# Editing a minibinder against a Brevundimonas DUF72 protein

The target is a DUF72 domain-containing protein from Brevundimonas.

Target sequence: MTHPIRVGVGGWTYEPWRGVFYPDKLSQKKELTHMAGRLSSIEINGTYYSSFKPDTWMKWRDETPDDFVFAVKASRFTTNRKVLVDGAGSMEIFLNQGLTLLGPKLGPINWQFMATKKFDPADFEGFLKLFQLHLRVAEWGLPHYRFCPCPRPPLSTPVFRAPNRLTATA

Starting 65-residue minibinder: MRILLLIFKFNRDPKDYEFIFEFYSGGVSVEIRLGDDDVEIEIEDEKFRDEAEEIIKIFKKVFKS

Predicted complex (target, then binder):
């Protein structure tokens, strides 16, 4: 069975694509409309630097086609730490800012770590447990909890990888 | 070893959750689906295989228990 494949990029302000995909000097708001009209997915990168208000999440939901999906880059305050488990408060802030307001358009969450971050197995396990805890009690749709006021739980499908080799190889 | 990117794919059914780990400098990708025993590993540099398998073990401990 061929899984639905979504072609997307990290963010709509991706500088290497200006002048190639975007007209030069296109504003960031217009970049979302431009990208959404040509691709089925985008990664929201601004969430790495700051939280956004619920109004903004609803606007992103409403300004994209019905079949559109967003990936969300996680806050640097969840990933750029010496001890990941110390970021429990940051994890809560990130996950509860309004991601679930995207409804069916909420796609993958991307945690990007610093290139210098060393792997600590116990800390990584704790990090995953913090995330799992929020999935269970938050609006994220683990079996015991429904969150989204829209008619459907989040989509079952989108996988965001740049190369085509992401497709159906699993 | 450094994990550059962890992708979590949300799904209504937890057994369909997918995690993608991309290791720095290696082009290593590990895809784990919670509902399957299968794990897809794509490795250009075999020196990261043991670390990828440790991450898979941790993930299974947390999410597939």
């Amino acid at each position: 069975m061929t899984h639905p494949i979504r072609v997307g990029v990290g963010g709509w302000t991706y500088e290497p694509w200006r002048g190639v995909f975007y007209p030069d000097k296109l504003s960031q708001k217009k970049e979302l409309t431009h990208m959404a009209g040509r691709l089925s997915s985008i990664e929201i990168n601004g969430t790495y630097y700051s939280s956004f208000k619920p109004d903004t999440w609803m606007k992103w939901r409403d300004e994209t086609p019905d079949d559109f999906v967003f990936a969300v880059k996680a806050s640097r305050f969840t990933t750029n730490r010496k001890v990941l488990v110390d970021g429990a408060g940051s994890m809560e802030i990130f996950l509860n800012q309004g991601l679930t307001l995207l409804g069916p358009k909420l796609g993958p969450i991307n945690w990007q770590f610093m290139a210098t971050k060393k792997f600590d197995p116990a800390d990584f396990e704790g990090f995953l447990k913090l995330f799992q805890l929020h999935l269970r009690v938050a609006e994220w749709g683990l079996p015991h909890y429904r969150f989204c006021p829209c008619p459907r739980p989040p989509l079952s499908t989108p996988v965001f990888r740049a190369p085509n080799r992401l497709t159906a190889t699993a | 070893m450094r994990i550059l990117l962890l992708i979590f794919k949300f799904n209504r059914d937890p057994k369909d959750y997918e995690f993608i780990f991309e290791f720095y400098s290696g082009g290593v990708s590990v895809e784990i689906r919670l509902g399957d025993d299968d794990v897809e590993i794509e490795i250009e540099d075999e020196k990261f295989r043991d670390e990828a398998e440790e991450i898979i073990k941790i993930f299974k401990k947390v999410f597939k228990s």

All structures and binding changes here are computed predictions, not experimental observations.

The binder's first strand pairs with the target's, with backbone hydrogen bonds from binder Leu4, Leu6 and Phe8 to target Phe113, Trp111 and Ile109, respectively. The binder's helix lies against target helix residues from Pro121 to Gln132. Below, edited residues are always the binder's, and their contact partners the target's.

## Mutant 1

The edits are leucine 6 to valine and phenylalanine 21 to histidine, at strand positions touching Trp111 and Phe124, respectively. In the model, they appear detrimental to binding. The binder docks differently: Val6 touches Trp111 and Phe131 without the backbone bond, and His21 meets Glu43. Weaker strand pairing and lost hydrophobic packing may both contribute.

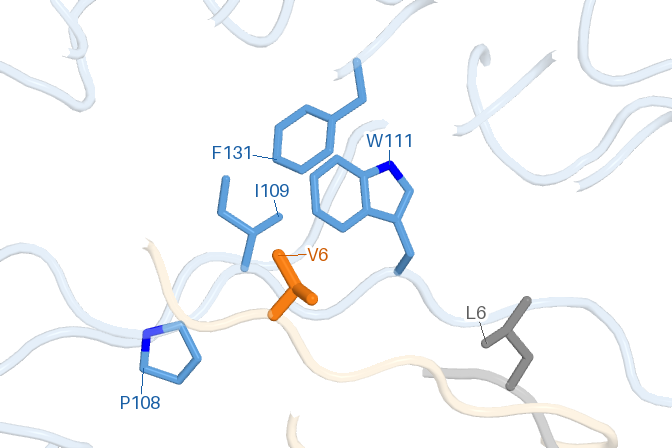
Leucine 6 to valine near target Trp111 and Phe131, with the old side chain gray, the new orange and target residues blue. Throughout, dashed lines are the polar contacts of just the one model drawn; some don't hold up in repeat predictions, and the text doesn't count them.

## Mutant 2

Phenylalanine 10 to tyrosine alters a loop contact with Trp140; glutamate 40 to alanine lies off the interface. Relative to the parent sequence, the predicted association is essentially unaltered. Tyr10 keeps Trp140 and adds Leu106, the retained ring probably doing similar work.

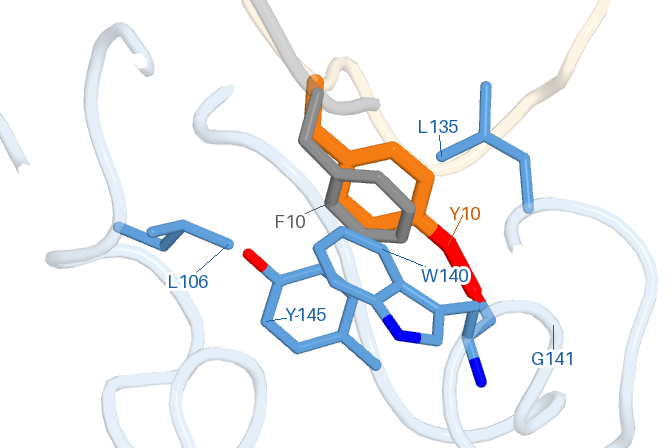
Phenylalanine 10 to tyrosine near target Leu106 and Trp140.

## Mutant 3

Here isoleucine 55 to methionine and valine 62 to alanine are examined. In the helix, Ile55 touches Phe119 and Phe124, while Val62 touches Leu128, Lys129 and Gln132. Predicted binding is greatly diminished. No reliable placement emerges, so lost helix packing is only a guess.

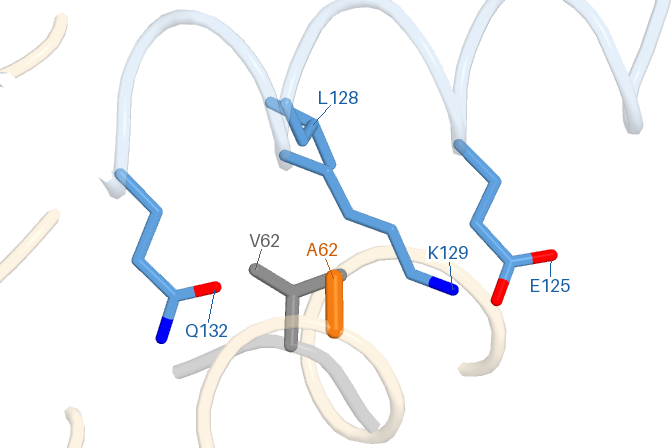
Valine 62 to alanine near target Leu128, Lys129 and Gln132.

## Mutant 4

Asparagine 11 to valine changes a loop residue without steady contacts; glutamate 54 to leucine changes a helix residue resting on Pro121. The predicted binding outlook is neutral. Leu54 also reaches Phe119, apparently to little benefit.

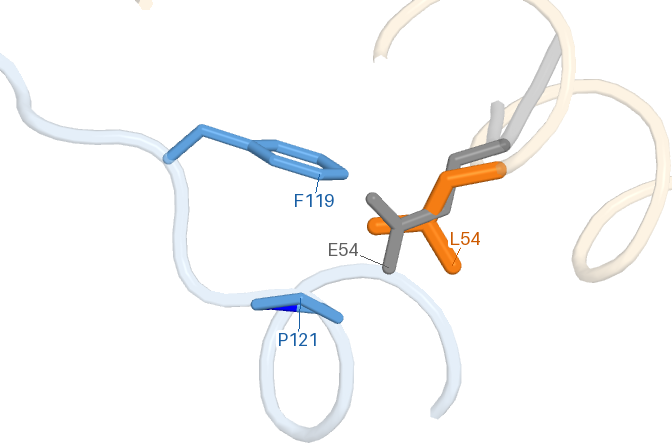
Glutamate 54 to leucine near target Phe119 and Pro121.

## Mutant 5

This mutant combines isoleucine 3 to methionine, isoleucine 7 to tyrosine, phenylalanine 10 to tyrosine and glutamate 22 to arginine. Ile3 touches Phe113, Phe119 and Phe124; Ile7, Pro108 and Asn110; Phe10, Trp140; Glu22, nothing steadily.

The combination is predicted to enhance affinity and becomes the parent sequence. Met3 adds packing and a backbone bond with Lys117. Tyr7 keeps Asn110, while Tyr10 touches Leu142 and hydrogen-bonds to the Gly141 backbone. Better anchoring at both ends of the strand may explain the gain, though no edit is isolated.

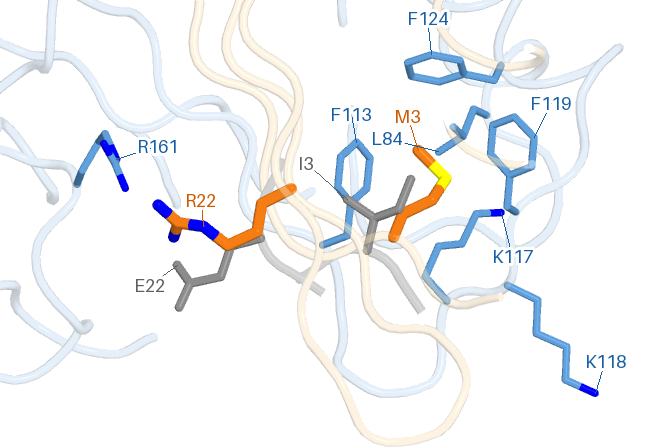
Isoleucine 3 to methionine and glutamate 22 to arginine, with target Phe113, Lys117, Phe119 and Arg161.

## Mutant 6

The edits are leucine 6 to tyrosine, proline 14 to tyrosine, aspartate 38 to proline and glutamate 54 to leucine. Leu6 pairs with Trp111, Pro14 touches Pro143, Asp38 is free, and Glu54 grazes Phe119 and Pro121. In silico, this looks like a downgrade. The binder repositions: Leu54 packs on both its neighbours, but Tyr14 loses contact and Tyr6 moves to Pro108. Disrupted strand pairing is a plausible cause.

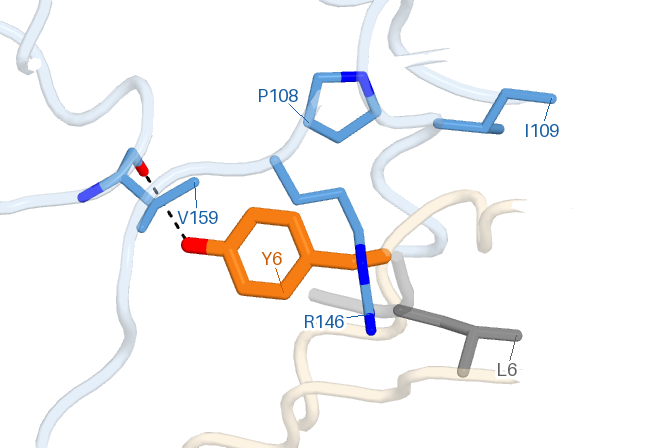
Leucine 6 to tyrosine near target Pro108 and Ile109.

## Mutant 7

Leucine 6 to methionine and phenylalanine 8 to tyrosine accompany glutamate 18 to aspartate and leucine 34 to threonine. Leu6 pairs with Trp111; Phe8 pairs with Ile109 and touches Phe131 and Leu135; the others lack steady contacts. The edits appear detrimental to predicted binding. In a different pose, Met6 and Tyr8 merely brush the region around Gly8, suggesting the strand has lost its footing.

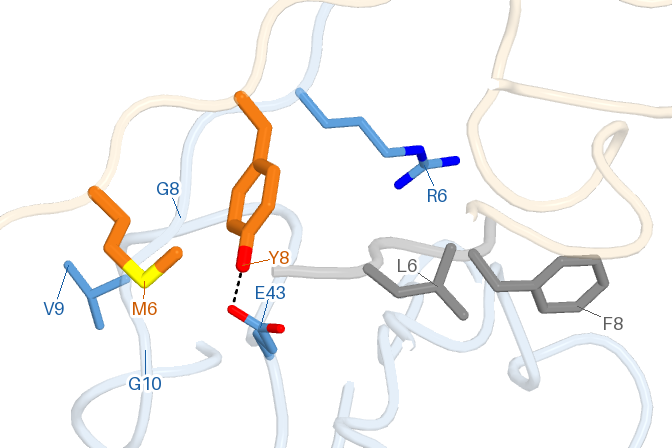
Phenylalanine 8 to tyrosine and leucine 6 to methionine near target Arg6, Gly8 and Val9.

## Mutant 8

Arginine 33 to histidine removes a positive charge near Arg161; valine 62 to serine alters the contact with Leu128, Lys129 and Gln132. Relative to the parent sequence, the modelled association weakens. Ser62 keeps Leu128 and the backbone bond to Gln132 but loses its other packing. As with alanine, a smaller side chain probably underfills this spot.

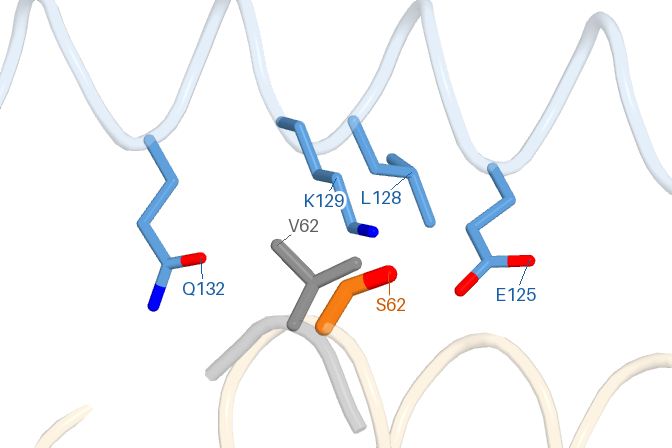
Valine 62 to serine near target Leu128, Lys129 and Gln132.

## Mutant 9

Here phenylalanine 8 to methionine, at the Phe131 and Leu135 contact, is examined with glutamate 40 to leucine, off the interface. Predicted binding is diminished. Met8 keeps Phe131 and the Ile109 bond but loses Leu135, and the binder's N-terminus loses backbone bonds to Lys117 and Phe119. These losses seem to outweigh new contacts with Arg165.

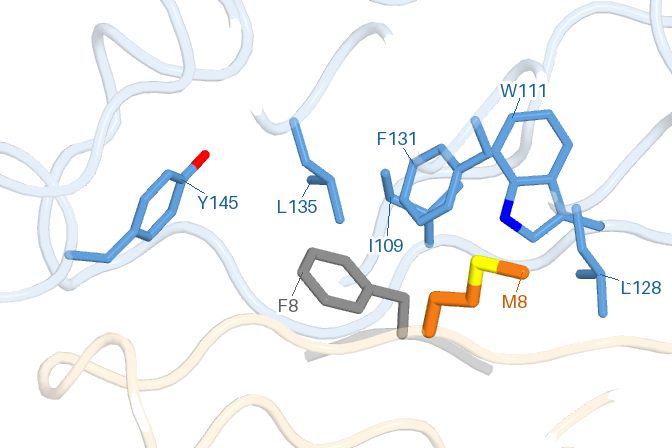
Phenylalanine 8 to methionine near target Ile109, Phe131 and Leu135.

## Mutant 10

Phenylalanine 19 to valine changes a strand residue touching Phe131; isoleucine 58 to valine, a helix residue touching Pro121, Phe124 and Glu125. The predicted outlook is negative. Val58 keeps its partners, but Val19 seems too short to reach Phe131, and the binder's N-terminal contacts loosen.

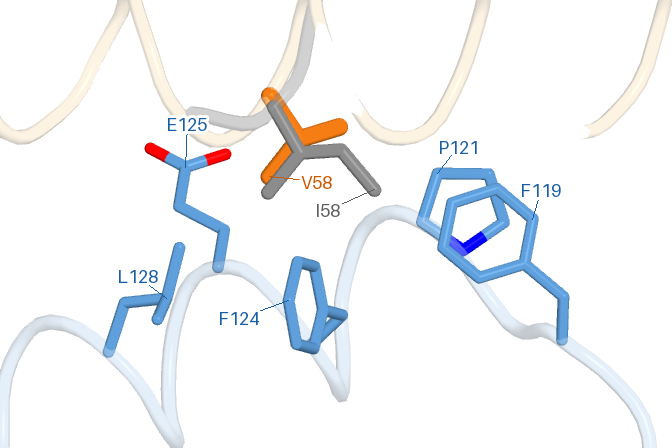
Isoleucine 58 to valine near target Pro121, Phe124 and Glu125.

## Mutant 11

Leucine 4 to threonine and phenylalanine 8 to tyrosine alter the residues backbone-bonded to Phe113 and Ile109. The mutant is predicted to enhance affinity and becomes the parent sequence. In a new pose, both bonds from these positions disappear; Thr4 touches Gln112 and Tyr8 touches Pro108. These contacts alone do not explain the gain, and Tyr8's appearance in mutant 7 suggests context matters.

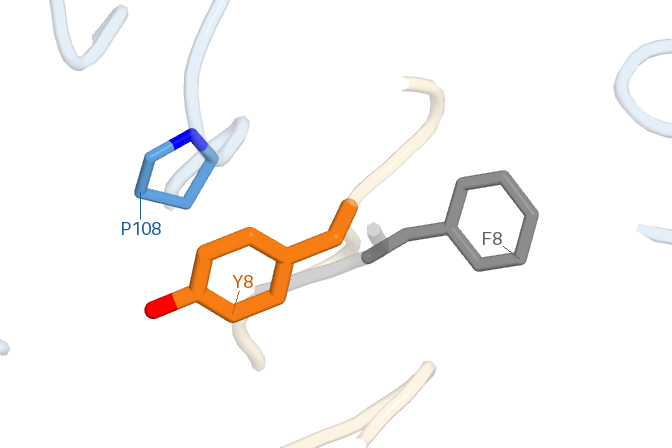
Phenylalanine 8 to tyrosine near target Pro108.

## Mutant 12

The edits are lysine 9 to leucine and asparagine 11 to leucine. Lys9 touches Thr100, Leu106 and Trp140; Asn11 now hydrogen-bonds to the Pro104 and Leu106 backbones. In silico, this looks like a major downgrade. Leu9 packs on Leu142, which Leu11 only skims, and contacts fade elsewhere. Two hydrophobic replacements may unsettle this end of the strand.

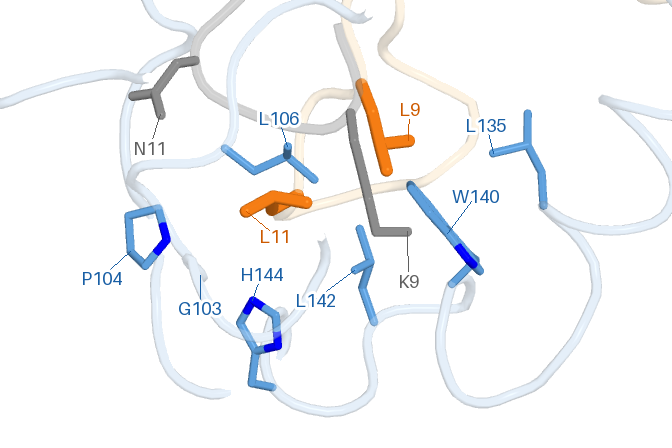
Lysine 9 to leucine and asparagine 11 to leucine near target Leu106, Trp140 and Leu142.

## Mutant 13

Threonine 4 to phenylalanine and tyrosine 8 to tryptophan enlarge the residues on Gln112 and Pro108. In the model, they appear detrimental to binding. Both rings make only glancing contact, and binder Met3, Leu6 and Lys9 lose packing. The bulk may keep the strand from seating.

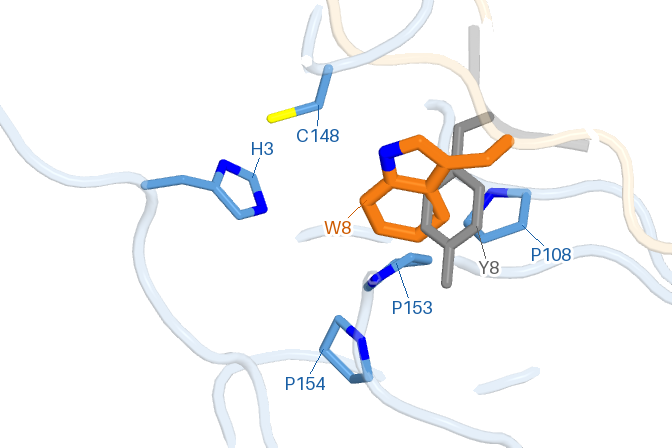
Tyrosine 8 to tryptophan near target Pro108.

## Mutant 14

Phenylalanine 23 to lysine alters a strand contact with Phe119; glutamate 54 to aspartate shortens the residue on Pro121. Relative to the parent sequence, the predicted association weakens sharply. The binder reorients, with Asp54 on Phe119 and Lys23 out of contact. A charge probably suits that aromatic patch poorly.

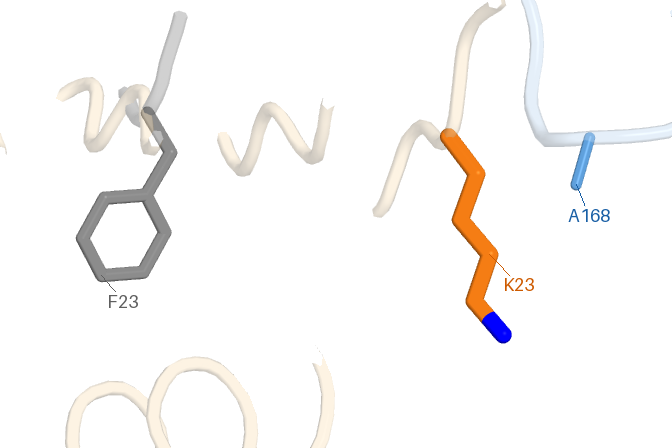
Phenylalanine 23 to lysine, with target Ala168.

## Mutant 15

Here asparagine 11 to serine, at the Pro104 and Leu106 hydrogen bonds, is examined with tyrosine 24 to phenylalanine, which lacks steady contacts. Predicted binding is enhanced, making this the parent sequence. Ser11 gives up those bonds and just brushes Tyr145; Phe24 stays clear. Binder Leu5 gains Trp111 and Tyr8 gains Gly107, so the benefit may come indirectly from a better-seated strand.

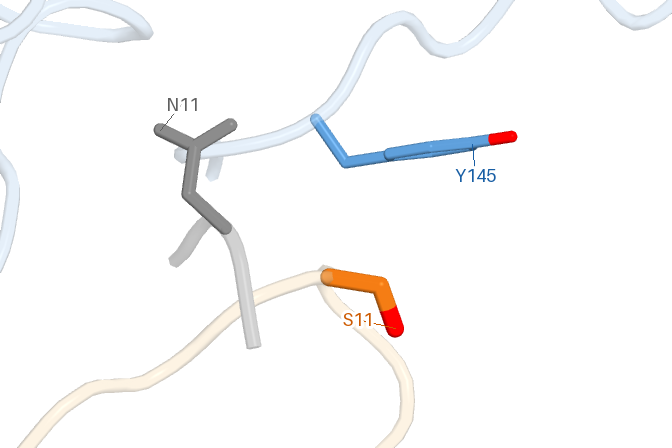
Asparagine 11 to serine near target Tyr145.

## Mutant 16

The edits are tyrosine 10 to tryptophan, phenylalanine 21 to methionine, glutamate 31 to tyrosine and glutamate 44 to arginine. Tyr10 grazes Tyr145, Phe21 touches Phe124, and neither glutamate has steady contacts. The predicted outlook is neutral. Trp10 reaches Arg152 and Pro153 without evident gain, while Met21 keeps Phe124, suggesting a nonaromatic hydrophobe can serve there.

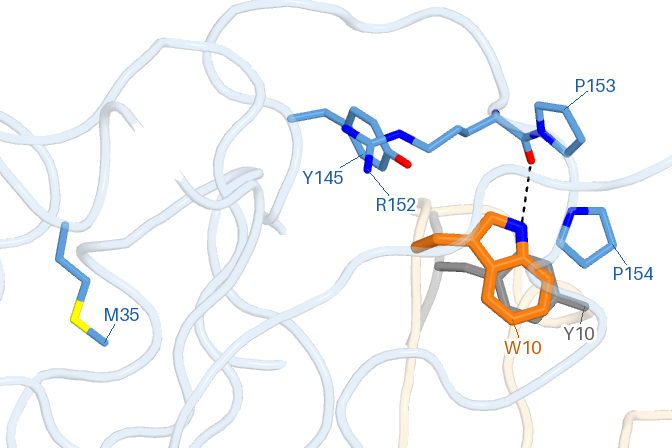
Tyrosine 10 to tryptophan near target Tyr145, Arg152 and Pro153.

## What this target wants

The best design is mutant 15, carrying the edits from mutants 5, 11 and 15. It is predicted to bind far better than the start, with a confidently modelled interface.

Final sequence: MRMTLLYYKYSRDPKDYEFIFRFFSGGVSVEIRLGDDDVEIEIEDEKFRDEAEEIIKIFKKVFKS

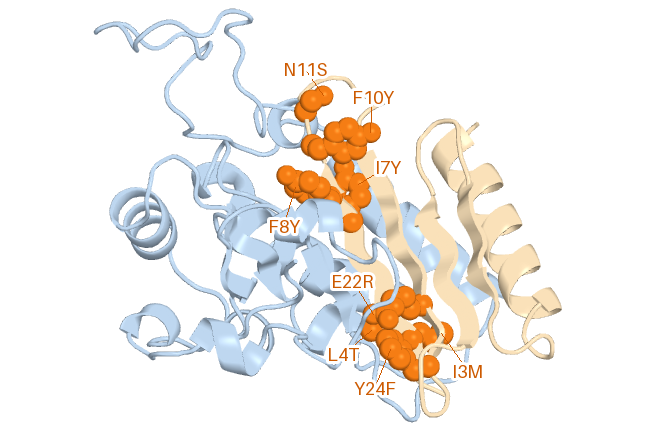
The final complex, with the target pale blue, the binder pale orange and side chains differing from the start as orange spheres.

The predictions favor a binder strand paired with the target's, here shifted one residue from the start. Binder Met3, Leu5 and Tyr7 now make the backbone bonds to target Phe113, Trp111 and Ile109, and Tyr7 takes over packing on target Phe131 and Leu135. These positions suit hydrophobic or aromatic side chains. Between and beside them, binder Thr4, Leu6 and Tyr8 fit against target Gln112 and Pro108.

They also favor hydrophobic cover for the target's helix: binder Phe19 on target Phe131, phenylalanine or methionine at binder 21 on target Phe124, and binder Ile55, Ile58, Phe59, Val62 and Phe63 across target Phe119, Phe124, Leu128 and Gln132. Binder Lys61 keeps a salt bridge to target Glu125.

The predictions disfavor mutants that shrink binder 19 or 62, replace Leu6, enlarge both Thr4 and Tyr8, put leucines at 9 and 11, or charge position 23. Because every edit came with others, these single-position preferences remain inferences.